# Substitutions in a minibinder against an IS66 transposase protein

The surface covered by this binder was mostly helical. Two stretches of helix and a short adjoining loop presented a patch of hydrophobic side chains, interspersed with lysines and other polar groups. The target was the Transposase IS66 central domain-containing protein from Thiosulfatimonas sediminis, and the sequence used may represent just one domain of it.

Target sequence: MEQITHLGCWAHARRKFMDAKKLLPKNKTGKADMALNLIQKLYQIEQHIKDQPPNKRLEIRQTESLRVLEQLKTWLDKSLNSTVPKSKLGEALSYLAKNWEKLQIFTTNGRLNIDNSNYPVNTSYQPYLSVNN

The starting design was a 71-residue minibinder with two helices, and the calculation could not place it reliably on the target.

Starting sequence: DRDDRERDDREMEELMEEFLILLEDFERLMERLARARGRGSAERRRLEAENNRIFFRLWEILDLIEEASEQ

Structure prediction before any mutation:
Amino acid sequence: MEQITHLGCWAHARRKFMDAKKLLPKNKTGKADMALNLIQKLYQIEQHIKDQPPNKRLEIRQTESLRVLEQLKTWLDKSLNSTVPKSKLGEALSYLAKNWEKLQIFTTNGRLNIDNSNYPVNTSYQPYLSVNN
Amino acid sequence: DRDDRERDDREMEELMEEFLILLEDFERLMERLARARGRGSAERRRLEAENNRIFFRLWEILDLIEEASEQ
Repeated sequence: MEQITHLGCWAHARRKFMDAKKLLPKNKTGKADMALNLIQKLYQIEQHIKDQPPNKRLEIRQTESLRVLEQLKTWLDKSLNSTVPKSKLGEALSYLAKNWEKLQIFTTNGRLNIDNSNYPVNTSYQPYLSVNN
Repeated sequence: DRDDRERDDREMEELMEEFLILLEDFERLMERLARARGRGSAERRRLEAENNRIFFRLWEILDLIEEASEQ
């Protein structure tokens, strides 16, 4: 049994918005720019707390990172209303919407990694169950 | 009418410029928030309020850009 879970991956989300931005006219990149800006803030917070113990990383994530995620979720909901679903931007938005619960899981546990397409395996089983909870 | 089109293009360029300026301000405020990491400070609360104000203004500008694009 593979010990890998299907976690959300902010790097993958960021790549989707970067790809969508490359295909958009200059006057229509704003939604992608907002998403990329907010995702960058998530990474800036992670860089700031990278050497902190897990309980401090949890504390900062539960305040600063959740605030950014609230802004991003508000942005996502509004942007879905006004974007053609089959466009590259629509696909990037859909990725965020479909994976939102998995993408925010890193804020619930200071041991989790924001950029994890594979859940960190430091035991044979528990990371899989912890992420899904 | 060419005059109407040129006016509309100028309005679009102004909106896009405002968006980029505000997005840069938004990024700078986020950096200031990071440096003000502390609980409950009046300065941090002021920065958060301004950050939220700019966030909602960015939304408004994008709506205006979309409306101008439909003309």

Each candidate made one substitution in the working design, meaning the best design up to that point, and was compared with it. All the structures and binding effects described here came from computation, with no experimental measurement behind them.

1. Phe55→Met, in the binder's second helix, was disfavored by the calculation. The substitution traded a rigid aromatic ring for a slimmer, more flexible hydrophobic chain. Neither version had a dependable position on the target, so the loss could not be traced to a particular contact. Phe55 stayed.

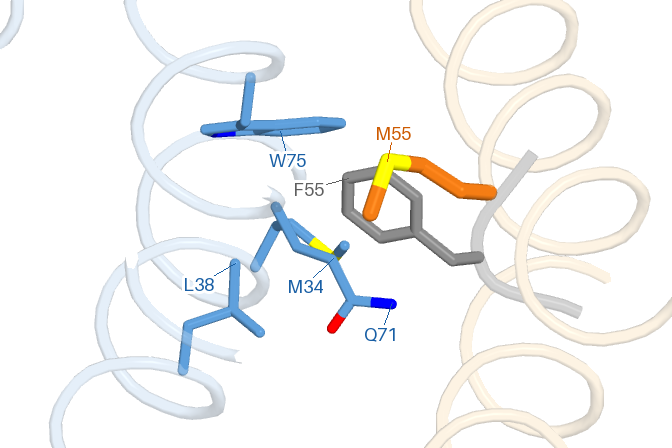
Binder Phe55→Met, with the old side chain in gray, the new one in orange, and target Met34, Leu38, Gln71 and Trp75 in blue. Throughout, dashed lines are the polar contacts of just the one model drawn; some don't hold up in repeat predictions, and the text doesn't count them.

2. Glu66→Leu, near the end of the second helix, reduced predicted binding. Leucine removed a negative charge and put a purely hydrophobic group in its place. An acid may have been more useful against a lysine-rich surface, but the binder's placement remained too uncertain to confirm that. The candidate was dropped.

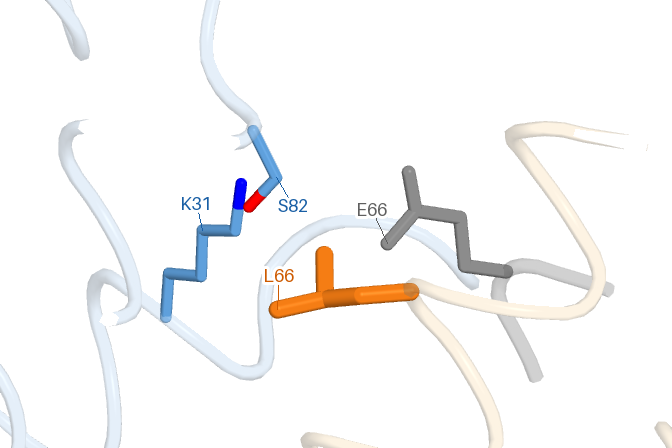
Binder Glu66→Leu, shown with target Lys31 and Ser82.

3. With Arg37→Lys, at the end of the first helix, predicted binding was weaker. Lysine kept the positive charge but lacked arginine's flat guanidinium group, which can donate several hydrogen bonds at once. That difference might have mattered, although there was no trustworthy complex in which to check. The working design kept its arginine.

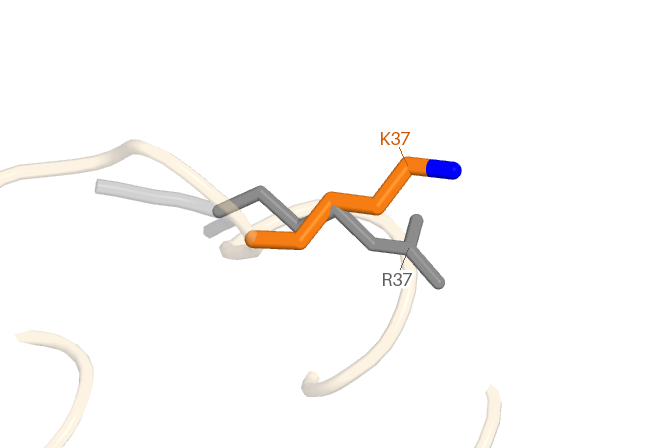
Binder Arg37→Lys, with the old binder superimposed on the new pose and no target residue near enough to draw.

4. Phe55→Trp left predicted binding essentially unchanged, and the binding geometry was still unresolved. Since tryptophan was tolerated at this second-helix position and methionine was not, the site plausibly preferred an aromatic ring. The larger ring offered no advantage, so phenylalanine remained.

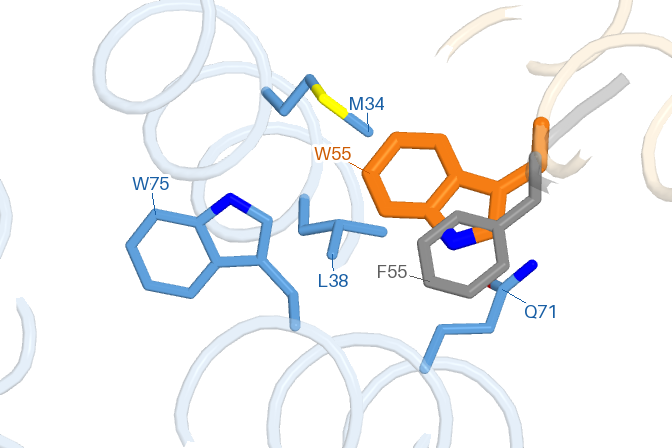
Binder Phe55→Trp, shown with target Met34, Leu38, Gln71 and Trp75.

5. The calculation disfavored Leu58→Phe, about a turn farther along the second helix. Both residues are hydrophobic, so the size or shape of the ring was the likely difficulty. With neither design settled on the target, no contact could account for the result. Leu58 was retained.

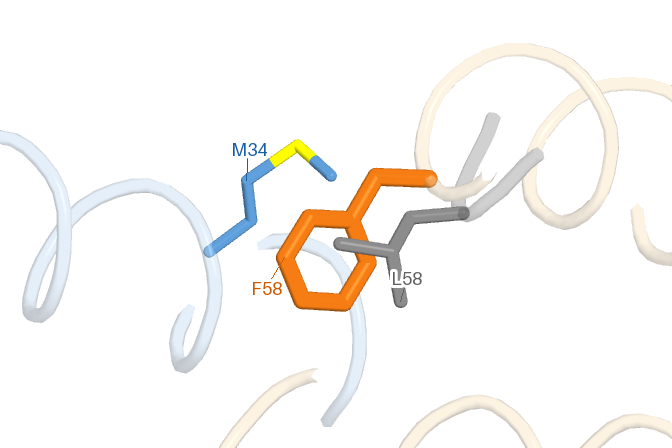
Binder Leu58→Phe, shown with target Met34.

6. Leu62→Lys, another turn along the same helix, weakened predicted binding. A charged amine is costly to bury where a hydrocarbon once sat, which offered a possible explanation. The complex was uncertain both before and after, however, and the working design stayed as it was.

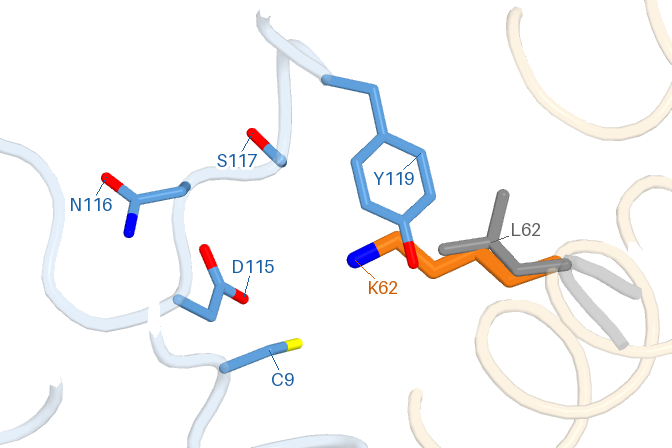
Binder Leu62→Lys, with the old binder superimposed on the new pose and target Cys9, Asp115, Asn116, Ser117 and Tyr119 drawn.

7. Glu66→Asp improved predicted binding. The binder now took up a well-defined position, in which Asp66 on its second helix formed a salt bridge with target Lys31. Glutamate carries the same charge, so charge alone could not explain the gain. Taken with the poorer result for leucine, this suggested that an acid helped here and that the shorter, less flexible one held its carboxylate in a better place. This candidate became the working design.

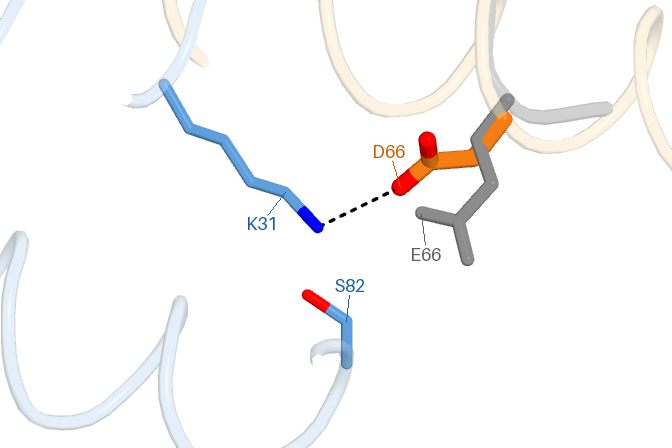
Binder Glu66→Asp, shown with target Lys31 and Ser82.

8. Predicted binding was much stronger after Trp59→Met in the second helix. Tryptophan had rested against target Trp75 and Lys78. Methionine kept those partners and also reached target Met34 and Thr74. Elsewhere, binder Phe26 came to lie against target Lys41, and binder Asp66 gained a hydrogen bond to target Ser82. Binder Met30 picked up contact with target Ile45 while losing a backbone hydrogen bond to target Lys41. A reasonable inference was that the flexible chain fitted this patch better than the bulky indole, letting both binder helices settle more snugly. Met59 was carried forward with Asp66.

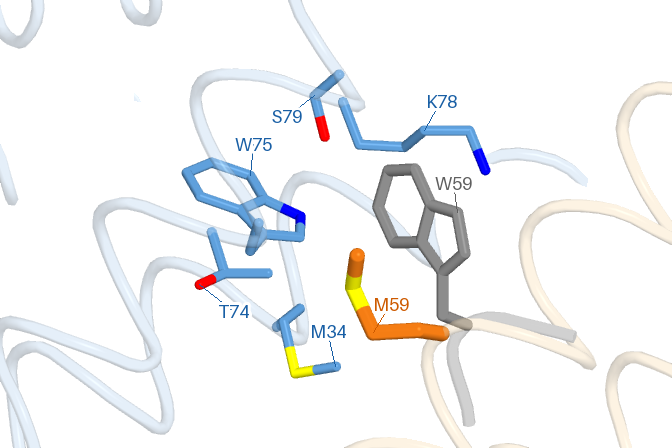
Binder Trp59→Met, shown with target Met34, Thr74, Trp75, Lys78 and Ser79.

9. The modelled interface improved with Met30→Phe in the first helix. Methionine had contacted target Lys41 and Ile45, and phenylalanine extended that footprint to target Gln44. Lysine and glutamine have hydrocarbon stems beneath their polar tips, and a broad ring probably covered those stems and the neighboring isoleucine more fully. The gain came despite the loss of a hydrogen bond between binder Glu27 and target Gln40. Phe30 joined the working design.

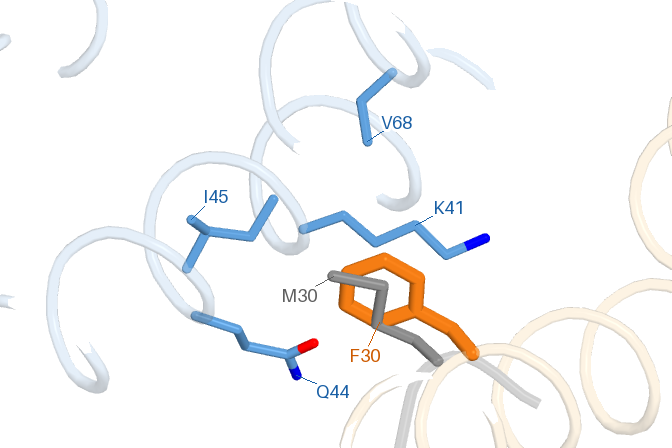
Binder Met30→Phe, shown with target Lys41, Gln44, Ile45 and Val68.

10. Asn52→Asp, in the second helix, made no appreciable difference to predicted binding. Asparagine had only grazed target Gln71, whereas aspartate formed a salt bridge with target Arg67. Charged groups must give up some bound water to pair, and that cost may have cancelled the attraction. The substitution was not kept.

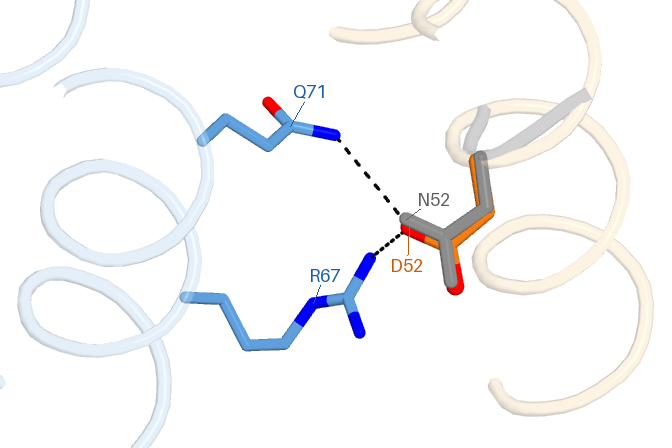
Binder Asn52→Asp, shown with target Arg67 and Gln71.

11. At the neighboring position, Asn51→Asp was neither favored nor disfavored by the calculation. Aspartate preserved the hydrogen bond that asparagine had made to target Gln71, and it added packing and a salt bridge with target Arg67. Binder Asn52 also gained a hydrogen bond to that arginine, and binder Phe30 reached target Val68. These added contacts did not explain the flat outcome, a reminder that a busier interface need not be a better one. Asn51 stayed.

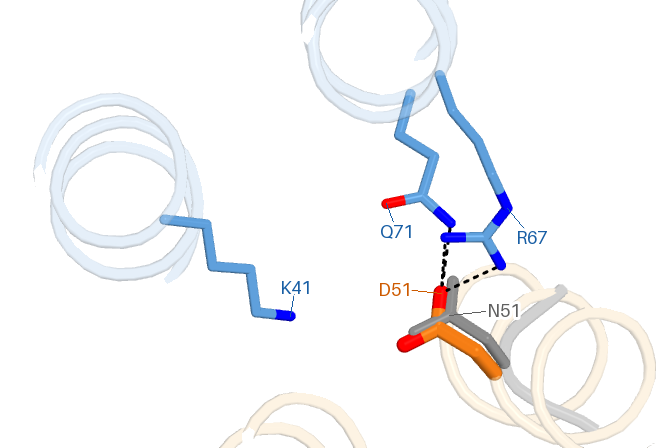
Binder Asn51→Asp, shown with target Lys41, Arg67 and Gln71.

12. Predicted binding held roughly steady with Met12→Glu in the first helix. Methionine had lain against Asn27 and Lys28 in the target's loop. Glutamate still touched the asparagine but met the lysine through a salt bridge. At this edge of the interface, packing and charge pairing appeared to be worth about the same, and the working design kept Met12.

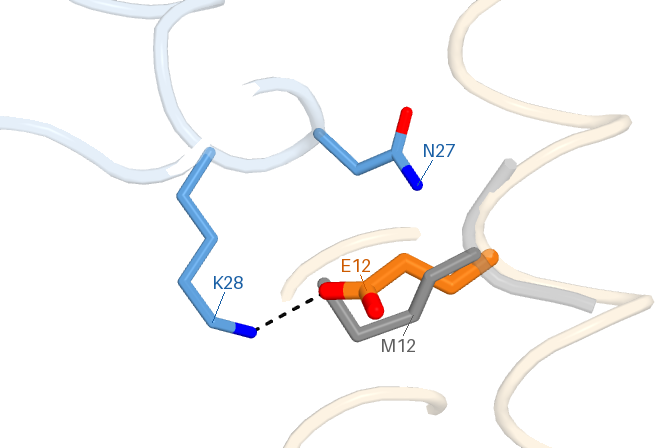
Binder Met12→Glu, shown with target Asn27 and Lys28.

13. Glu48→His, early in the second helix, left predicted binding about where it was. Glutamate had both leaned against target Arg67 and formed a salt bridge with it, while histidine kept only the packing. The result suggested that this charge pair contributed little on balance. Histidine was not adopted.

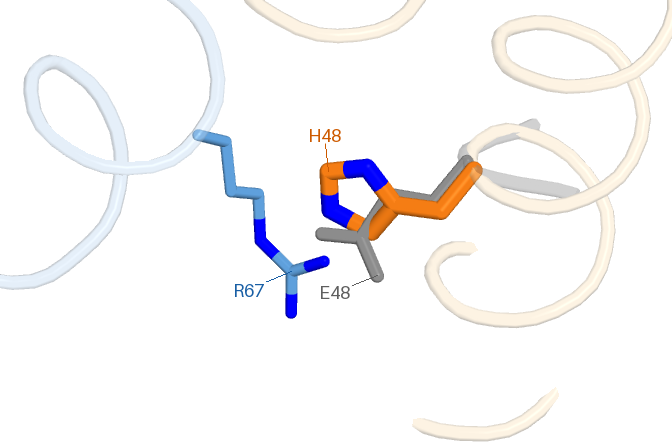
Binder Glu48→His, shown with target Arg67.

14. The calculation was largely indifferent to Phe56→Ile in the second helix. The ring had merely brushed target Thr74, and isoleucine made no consistent contact with the target, which fitted a peripheral role. However, binder Phe26 also lost contact with target Asn37, as did binder Met59 with target Met34 and Thr74. Why those losses carried no clear penalty was not evident. Phe56 remained.

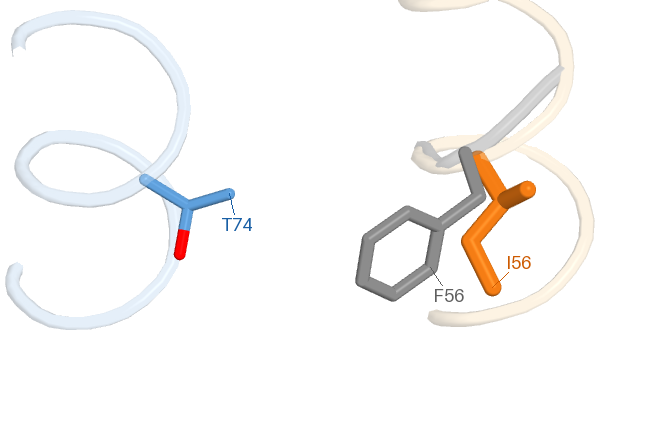
Binder Phe56→Ile, shown with target Thr74.

15. After Glu27→Asp in the first helix, predicted binding was about the same. Glutamate had made only glancing contact with target Asn37, whereas aspartate hydrogen-bonded to it and formed a salt bridge with target Lys41. Binder Phe19 gained contact with target Met34, and binder Asn51 gained a hydrogen bond to target Arg67. In exchange, binder Leu23 parted from target Asp33, binder Met59 parted from target Met34, and binder Glu48 lost its salt bridge to target Arg67. The gains and losses may simply have balanced, and Glu27 was retained.

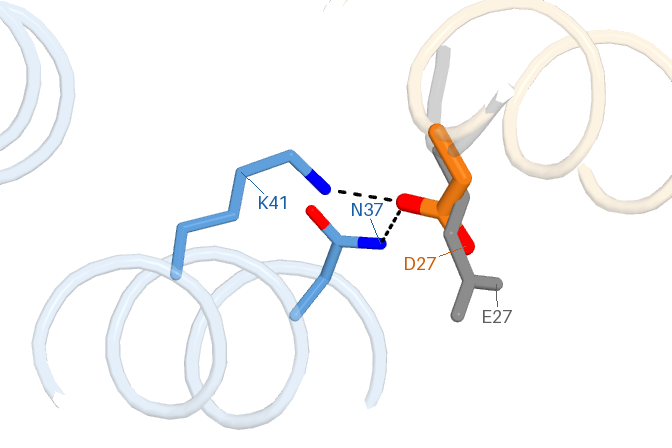
Binder Glu27→Asp, shown with target Asn37 and Lys41.

16. The modelled interface deteriorated with Leu58→Pro, in the middle of the second helix. Proline touched target Met34, as leucine had. Binder Met59 lost contact with target Thr74, while binder Phe19 reached target Asp33 and binder Phe26 reached target Met34 and Gln71. These shifts gave no obvious reason for the decline. The likelier cause was the backbone, since proline lacks the amide hydrogen that a regular helix needs and tends to introduce a kink. Phenylalanine had also been disfavored here, so leucine seemed to supply both a suitable shape and a sound helix. It stayed in place.

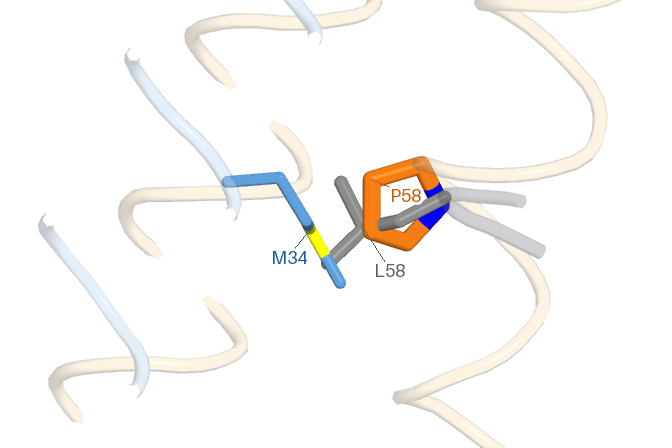
Binder Leu58→Pro, shown with target Met34.

The best design overall combined Glu66→Asp, Trp59→Met and Met30→Phe. Its predicted binding was far stronger than that of the starting design, and its interface was modelled with confidence.

Final sequence: DRDDRERDDREMEELMEEFLILLEDFERLFERLARARGRGSAERRRLEAENNRIFFRLMEILDLIDEASEQ

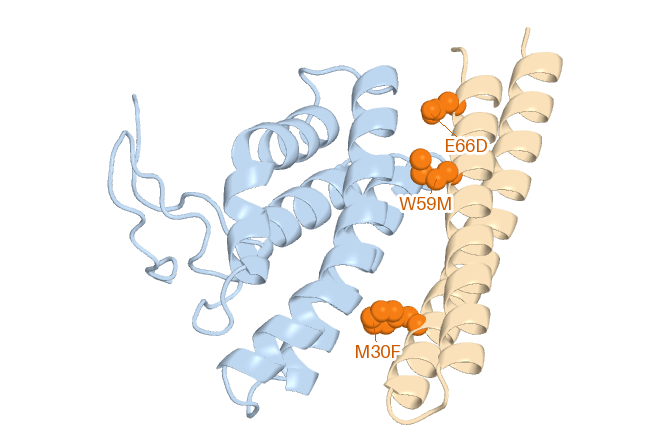
The final complex, with the target in pale blue, the binder in pale orange, and the substituted binder side chains Phe30, Met59 and Asp66 as orange spheres.

For this target, the predictions favored a hydrophobic face on the binder's second helix, where Phe55, Leu58, Met59 and Leu62 gathered around target Met34. Binder Phe55 and Met59 also covered target Thr74 and Trp75. Among the residues tried, the preferences were an aromatic ring at 55, leucine at 58 and 62, and flexible methionine at 59, though the comparisons at 55 and 62 predated a reliable pose. On the first helix, phenylalanine was preferred at 30, against target Lys41, Gln44 and Ile45. Binder Met16, Phe19, Leu23 and Phe26 extended that face but were never varied.

Around this core, the predictions favored a short acid at binder position 66, facing target Lys31 and Ser82. The final model also paired binder Asp63 with target Lys78, and binder Arg37 with target His48 and Glu64. New salt bridges from binder positions 12, 27, 51 and 52 brought no clear predicted gain, and positions 48 and 56 tolerated the replacements tried. By the calculation, the binder residues to avoid were lysine at 37 or 62, methionine at 55, phenylalanine or proline at 58, tryptophan at 59, and leucine at 66.